# Side-chain swaps in a nanobody against a GINS family protein

The starting design was a 117-residue nanobody that could not be placed with confidence on its target, a DNA replication complex GINS family protein from Nitrosopumilaceae. All structures and binding outcomes here were computed, not measured.

Target sequence: MENIKELIEEINSRKPKDYEKMSIKEVSNELHKVMEFEQMIVKKIKLFEDDHQEPDLIKYAKMIYKKIIERETSLIQETYLKKIDSQYLNS

Starting nanobody: QVQLQESGGGLVQPGGSLRLSCAASGSISSLKFVGWYRQAPGKQRELVAAITQFGFTFYADSVKGRFTISRDNAKNTVYLQMNSLKPEDTAVYYCTAYDEDEPGVYWGQGTQVTVSS

The two are predicted to dock like this:
């Protein structure tokens, strides 16, 4: 990842997985992966910001990654709760 | 192994507030999911609120804006702040936790919440 444009392309290329077909453990692992991805994005945006890369693209990247991460984490966690409820709690 | 103990239930009037606590015997920071369920007589248990190890929260639509779940890893405790209580909130409230490493759900013994004028 060498610049802000490449980071934006990576963020925009993300697609949700079919979490309904995963086990509880697999869905939990996906949440960890999304949180690690968010941490990587935050670190790279700061590096590019400190490197004075295109400030309008920095603002755009900050906006889109938050929306994508919020959407992905919400879907994953909703699926996770439904699976735990179905398997263990709502028998 | 995790053991959960609830406290903070009681009798309150409509519009009142209660704060439920769930103390864990093991480290709560290792739990992937901690939640509050409730069950009224003759009804199925329902999820009220949940919090993940990363602090993501979930609320049933019936309690959004009135209830707040939080966790204090230093005290090994999860809280449910219940405001603007209604008679339909009357139930036994159970703290639950899911530990992926020892698959299964841990339950507390429950604490009664009664909202009555």
């Amino acid at each position: 990842m060498e610049n802000i444009k490449e980071l934006i392309e990576e963020i925009n290329s993300r697609k949700p997985k079919d979490y309904e077909k995963m086990s509880i453990k697999e869905v939990s692992n996906e949440l960890h992966k999304v949180m690690e991805f968010e941490q990587m994005i935050v670190k790279k945006i700061k590096l590019f910001e400190d490197d004075h890369q295109e400030p309008d693209l920095i603002k755009y990247a900050k906006m889109i990654y938050k929306k994508i991460i919020e959407r992905e984490t919400s879907l994953i966690q909703e699926t996770y709760l439904k699976k735990i409820d179905s398997q263990y709690l709502n028998s | 192994q995790v053991q959960l103990q609830e406290s903070g239930g009681g009798l309150v009037q409509p519009g009142g507030s209660l704060r439920l606590s769930c103390a864990a015997s093991g480290s709560i920071s290792s739990l992937k999911f901690v939640g509050w369920y409730r069950q009224a007589p003759g009804k199925q248990r329902e999820l009220v609120a949940a919090i993940t190890q990363f602090g993501f929260t979930f609320y049933a639509d019936s309690v959004k804006g009135r209830f707040t779940i939080s966790r204090d890893n230093a005290k090994n405790t999860v809280y449910l702040q219940m405001n603007s209580l209604k008679p339909e909130d009357t139930a036994v409230y159970y703290c639950t936790a899911y530990d992926e490493d020892e698959p299964g759900v841990y339950w507390g013994q429950g604490t009664q919440v009664t909202v009555s004028s």

Each mutant was built from and compared with the template, the best design up to that point. Numbering is sequential along each chain, not by an antibody scheme.

## F56Y

F56Y, in CDR2, ranked about the same as the starting design, which remained the template. With or without the added hydroxyl, the nanobody had no reliable pose from which to read contacts.

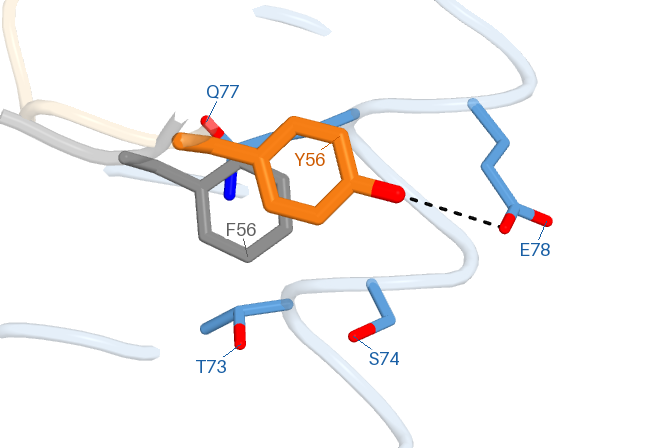
F56Y near target T73, S74, Q77 and E78, with the old side chain gray, the new one orange and target residues blue. Dashes in these pictures mark polar contacts in a single prediction; the description keeps to bonds found in a majority of the models.

## T52W

T52W, also in CDR2, was predicted to bind far more tightly and became the template. A defined pose emerged, with the tryptophan against the target's helical residues L31, Q77, Y80 and L81. Its broad ring probably anchored the nanobody on a largely nonpolar patch that threonine was too small to cover.

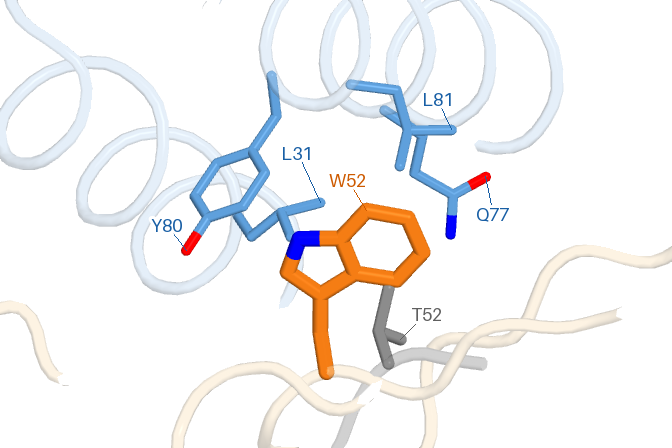
T52W with target L31, Q77, Y80 and L81.

## F54I

The CDR2 swap F54I ranked worse. Phenylalanine had packed against target H32 and M35, whereas isoleucine met L31 and H32. Binder W107 gained target Y88, but Y37 and R45 lost target L89, and Y98 lost Y88. These distant changes suggest that the whole nanobody shifted.

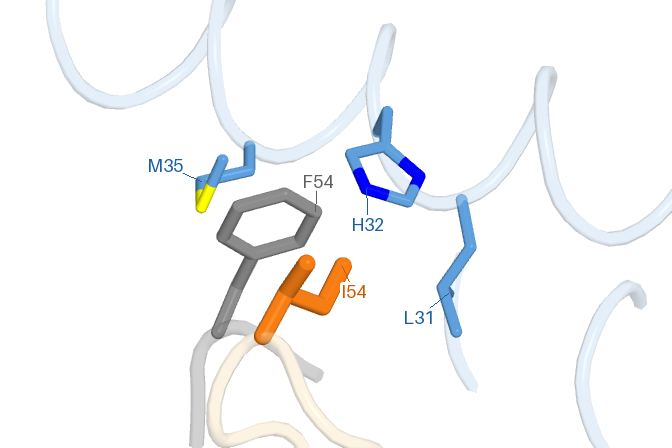
F54I with target L31, H32 and M35.

## T57Y

T57Y was predicted to impair binding. This CDR2 residue hydrogen-bonded to target Q77 through its backbone in both designs, and the ring added no contact. Binder V105 gained target Q87, but Y37, R45 and Y98 lost the same contacts as with F54I, which may explain the decline.

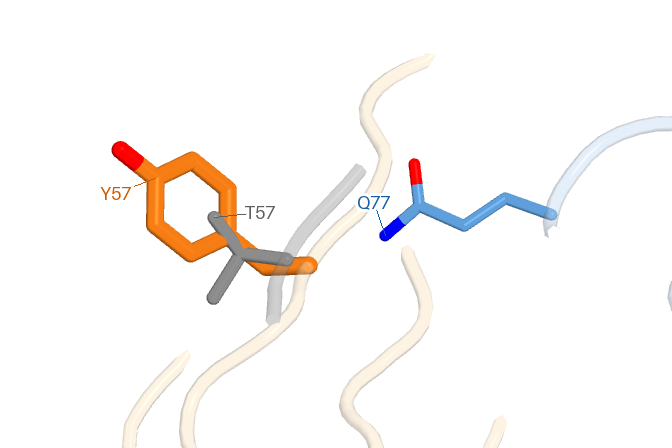
T57Y with target Q77.

## V105H

V105H, in CDR3, ranked better and was carried forward. Valine had touched target Y88 and L89; histidine packed against I84 and Y88. Binder E100 gained packing on target Y80, and D101 formed a salt bridge with target K25, although Y37 and R45 lost L89. A better-seated CDR3 plausibly outweighed those losses.

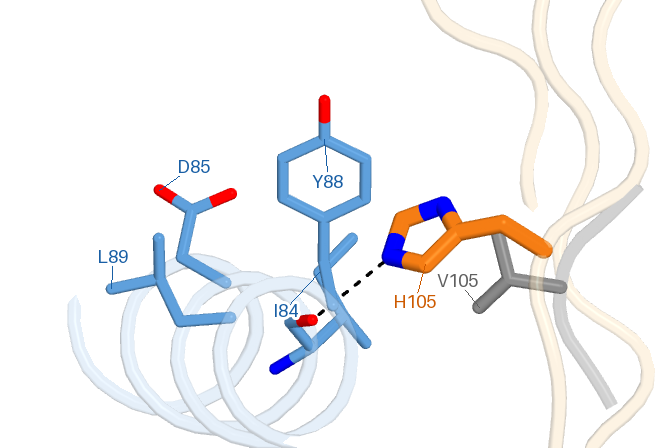
V105H with target I84, D85, Y88 and L89.

## E100L

E100L was predicted to bind much more weakly, with no dependable pose remaining. The CDR3 glutamate had packed against target I24 and Y80 and hydrogen-bonded to S28 and Y80. Leucine offers nonpolar surface but cannot make those bonds, a likely reason for the loss.

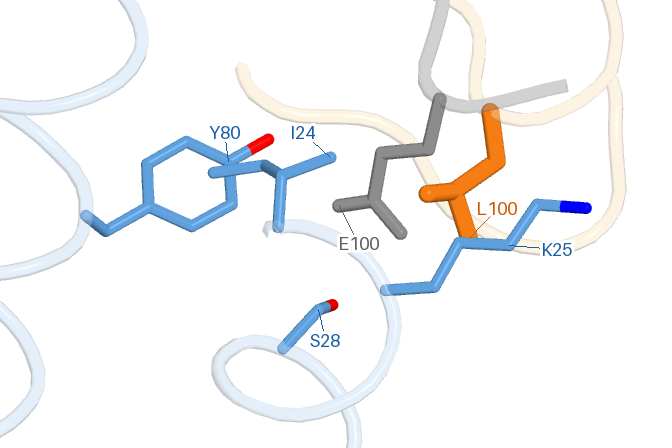
E100L overlaid on the template's pose, with target I24, K25, S28 and Y80.

## K32D

The CDR1 swap K32D ranked far worse and left the pose uncertain. The lysine had only grazed target S28, so direct contacts do not explain the drop. Reversing the charge may have disturbed the binder's own loops, given the acidic residues in CDR3.

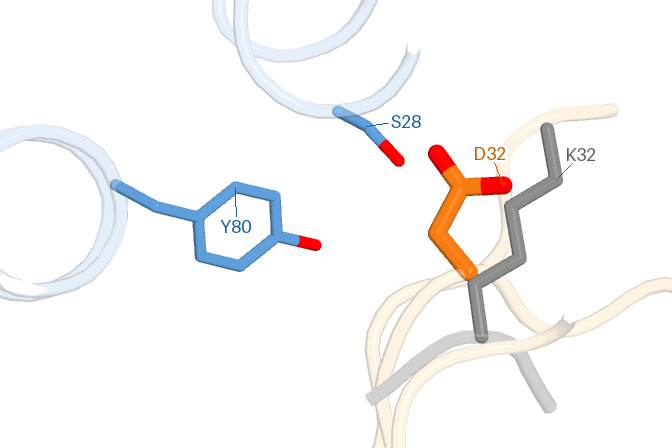
K32D with target S28 and Y80.

## D101L

D101L was predicted to impair binding severely, and the nanobody could no longer be placed reliably. The CDR3 aspartate had formed a salt bridge with target K25. Uncharged leucine cannot replace that pairing, which may have helped hold the loop in position.

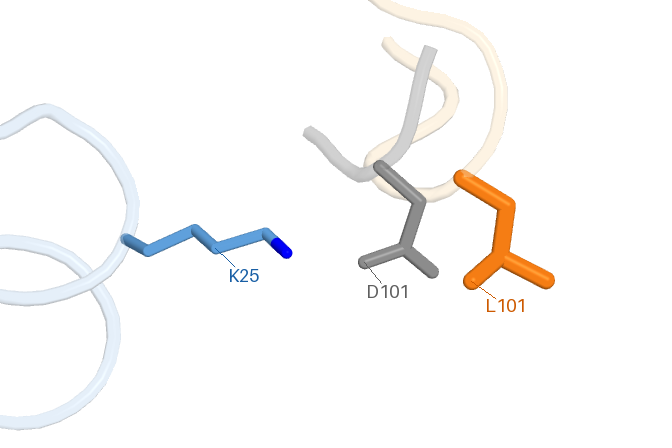
D101L overlaid on the template's pose, with target K25.

## E100Y

E100Y ranked far worse, again without a settled pose. Tyrosine can hydrogen-bond, but its bulky, neutral ring apparently could not reproduce glutamate's bonds to target S28 and Y80. Both replacements at this position pointed to a need for the carboxylate on its flexible arm.

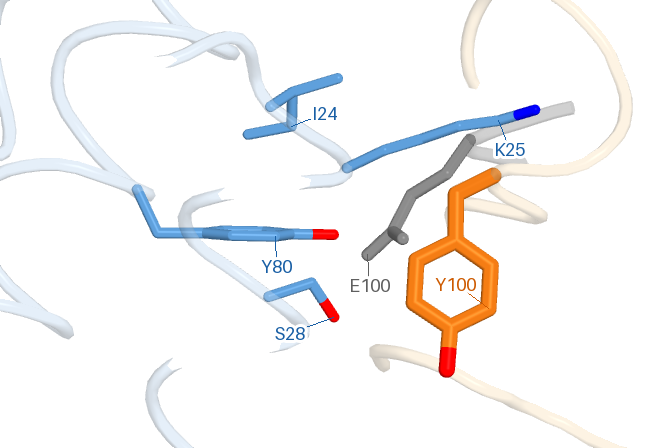
E100Y overlaid on the template's pose, with target I24, K25, S28 and Y80.

## W52S

With W52S, the nanobody was predicted to bind far more weakly and lost its defined pose. Serine, like the original threonine, was presumably too small and polar to cover target L31, Q77, Y80 and L81.

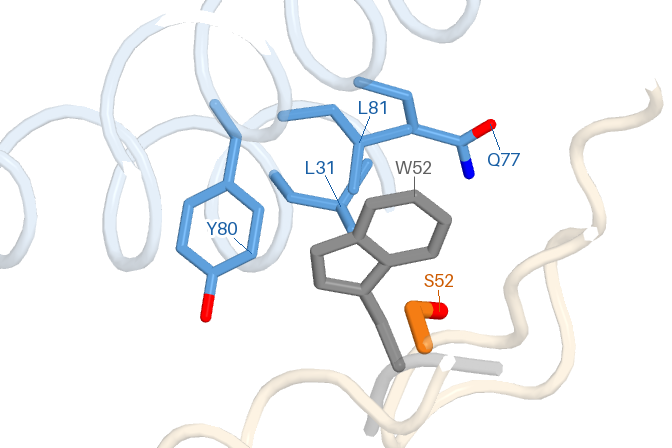
W52S with target L31, Q77, Y80 and L81.

## W52L

W52L ranked worse, though a pose survived. Leucine kept target Q77, Y80 and L81 but no longer reached L31. Binder Y37, Q53 and F54 gained contacts with target Y88, S28 and L31, respectively, while L47, F56 and T57 lost theirs with L81, V34 and Q77. The smaller hydrophobic group seemed only a partial substitute.

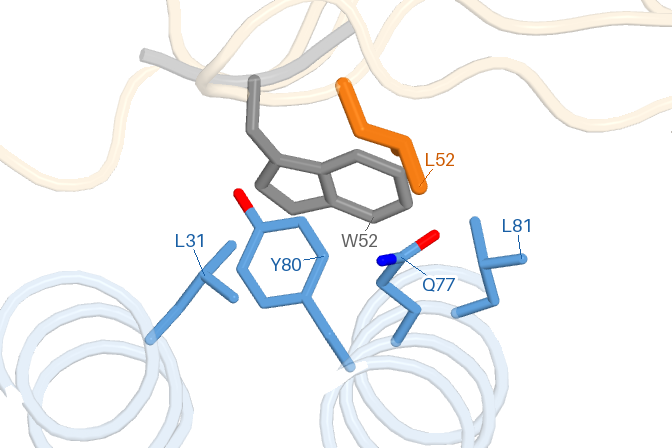
W52L with target L31, Q77, Y80 and L81.

## W52Y

W52Y was predicted to impair binding greatly, leaving no trustworthy pose. An aromatic ring alone thus did not replace tryptophan on the target patch around L31 and L81. Since the smaller leucine fared better, tyrosine's shape or polar hydroxyl may have been the obstacle.

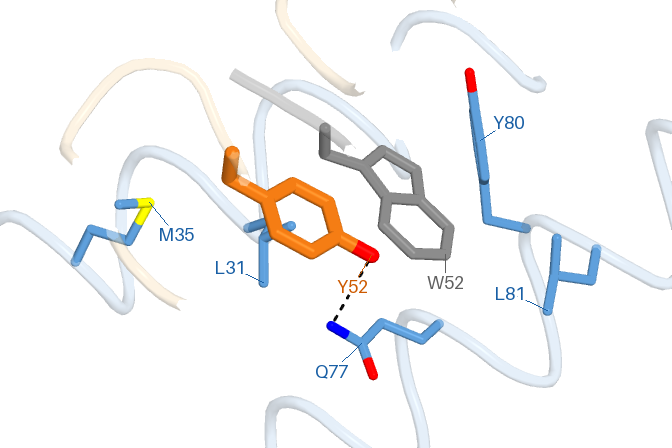
W52Y with target L31, M35, Q77, Y80 and L81.

## P103W

P103W, in CDR3, ranked worse. Proline had barely reached target Q87, whereas tryptophan packed against it and made a backbone hydrogen bond to target Y88. These gains do not account for the result; proline's rigidity may have helped shape the loop.

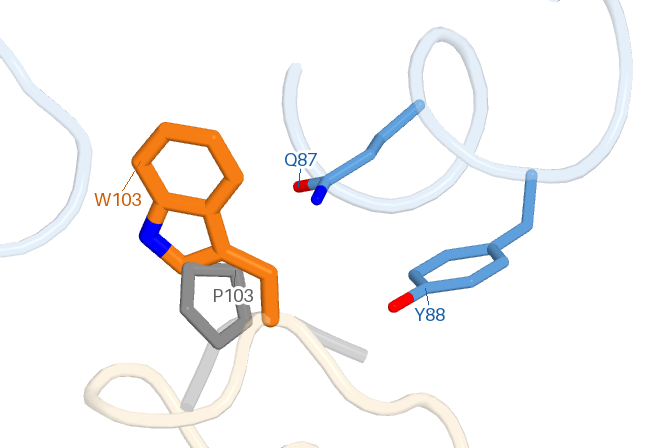
P103W with target Q87 and Y88.

## F54T/F56Y/F58K

The CDR2 triple mutant F54T/F56Y/F58K was predicted to improve binding and became the template. T54 kept phenylalanine's contacts with target H32 and M35 and added L31. Y56 retained target L31, V34, M35 and T73, reached I69 and hydrogen-bonded to E38, as its new hydroxyl allows. K58 kept target L81 and added Q77, probably through its long aliphatic stem.

No single swap could be credited, since F56Y had been tested alone only in a design without a reliable pose.

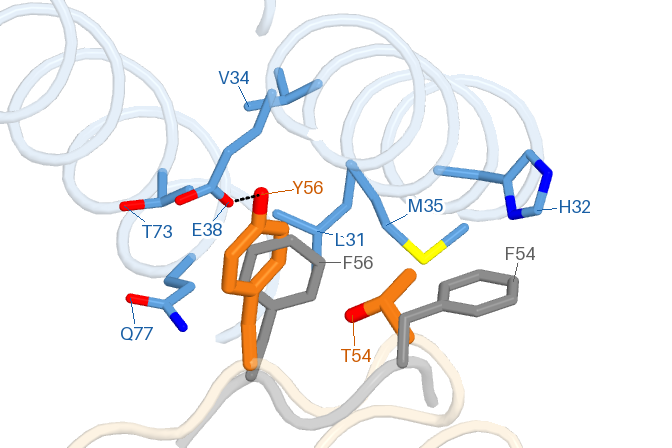
F56Y and F54T with target L31, H32, V34, M35, E38, T73 and Q77.

## F33M

The CDR1 swap F33M was predicted to bind more weakly. Phenylalanine had spanned target Y80, L81 and I84, but methionine touched only Y80. Binder L47 also lost target L81, and Y98 lost its hydrogen bond to Q87. A flat, rigid ring appeared to fill this hydrophobic surface better than a flexible chain.

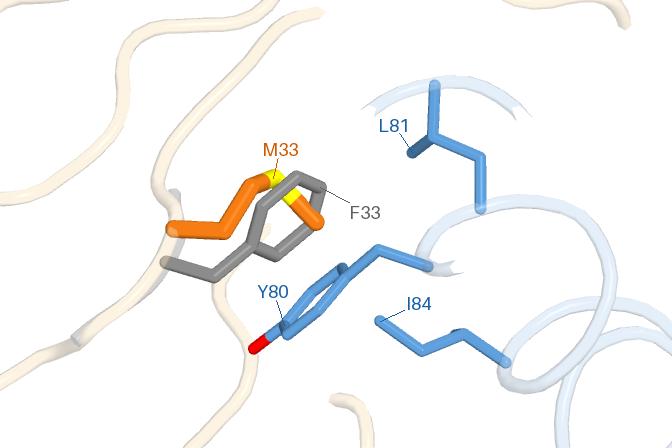
F33M with target Y80, L81 and I84.

## W52F/Y98V/D101Y

W52F/Y98V/D101Y ranked far worse. F52 kept target L31, Q77 and Y80 but lost L81. V98 retained target I84, giving up I24 and the hydrogen bond to Q87. Y101 had no stable contact in place of the salt bridge to target K25. Binder F33, Y56 and E100 also lost target I84, I69 and I24, respectively. Each swap removed contacts, so their shares of the decline could not be separated.

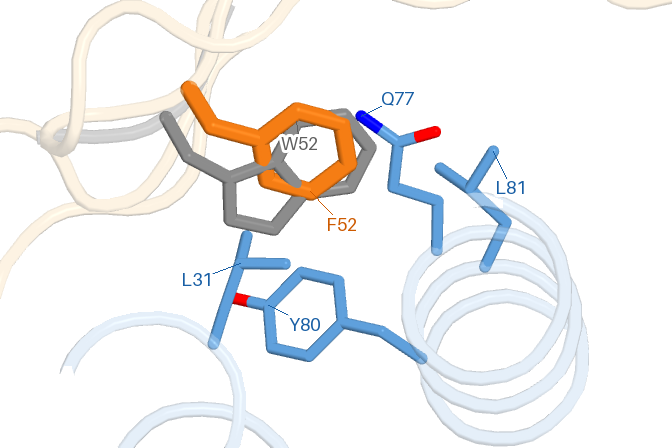
W52F with target L31, Q77, Y80 and L81.

## The resulting design

The best design overall carried T52W/F54T/F56Y/F58K/V105H. It ranked far better than the start and had a confidently predicted interface.

Final nanobody: QVQLQESGGGLVQPGGSLRLSCAASGSISSLKFVGWYRQAPGKQRELVAAIWQTGYTKYADSVKGRFTISRDNAKNTVYLQMNSLKPEDTAVYYCTAYDEDEPGHYWGQGTQVTVSS

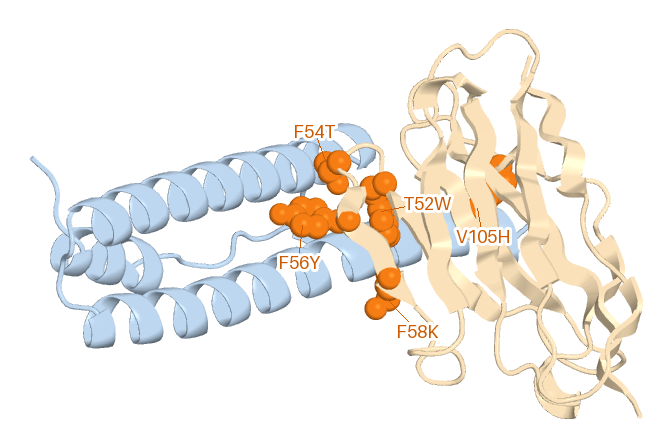
The final complex, with the target pale blue, the binder pale orange and side chains that differ from the start as orange spheres.

## What this target wants from a binder

The predictions favored large nonpolar side chains at the center of this helical surface: binder W52 on target L31, Q77, Y80 and L81, and F33 on Y80, L81 and I84. As a group, T54, Y56 and K58 extended the CDR2 contacts, with Y56 pairing ring packing with a hydrogen bond to target E38.

In CDR3, they favored acidic residues at 100 and 101, facing target S28, Y80 and K25, and histidine at 105 against I84 and Y88. Binder Y98 bridged target I24, I84 and Q87. The framework contributed too, with Y37 on target D85, L47 on L81, and R45 and W107 on Y88.

The predictions argued against shrinking W52, replacing F33 with methionine, trading either CDR3 acid for a neutral, bulky residue, or reversing the charge of K32. Isoleucine at 54 and large rings at 57 or 103 also ranked worse, even where a new contact formed.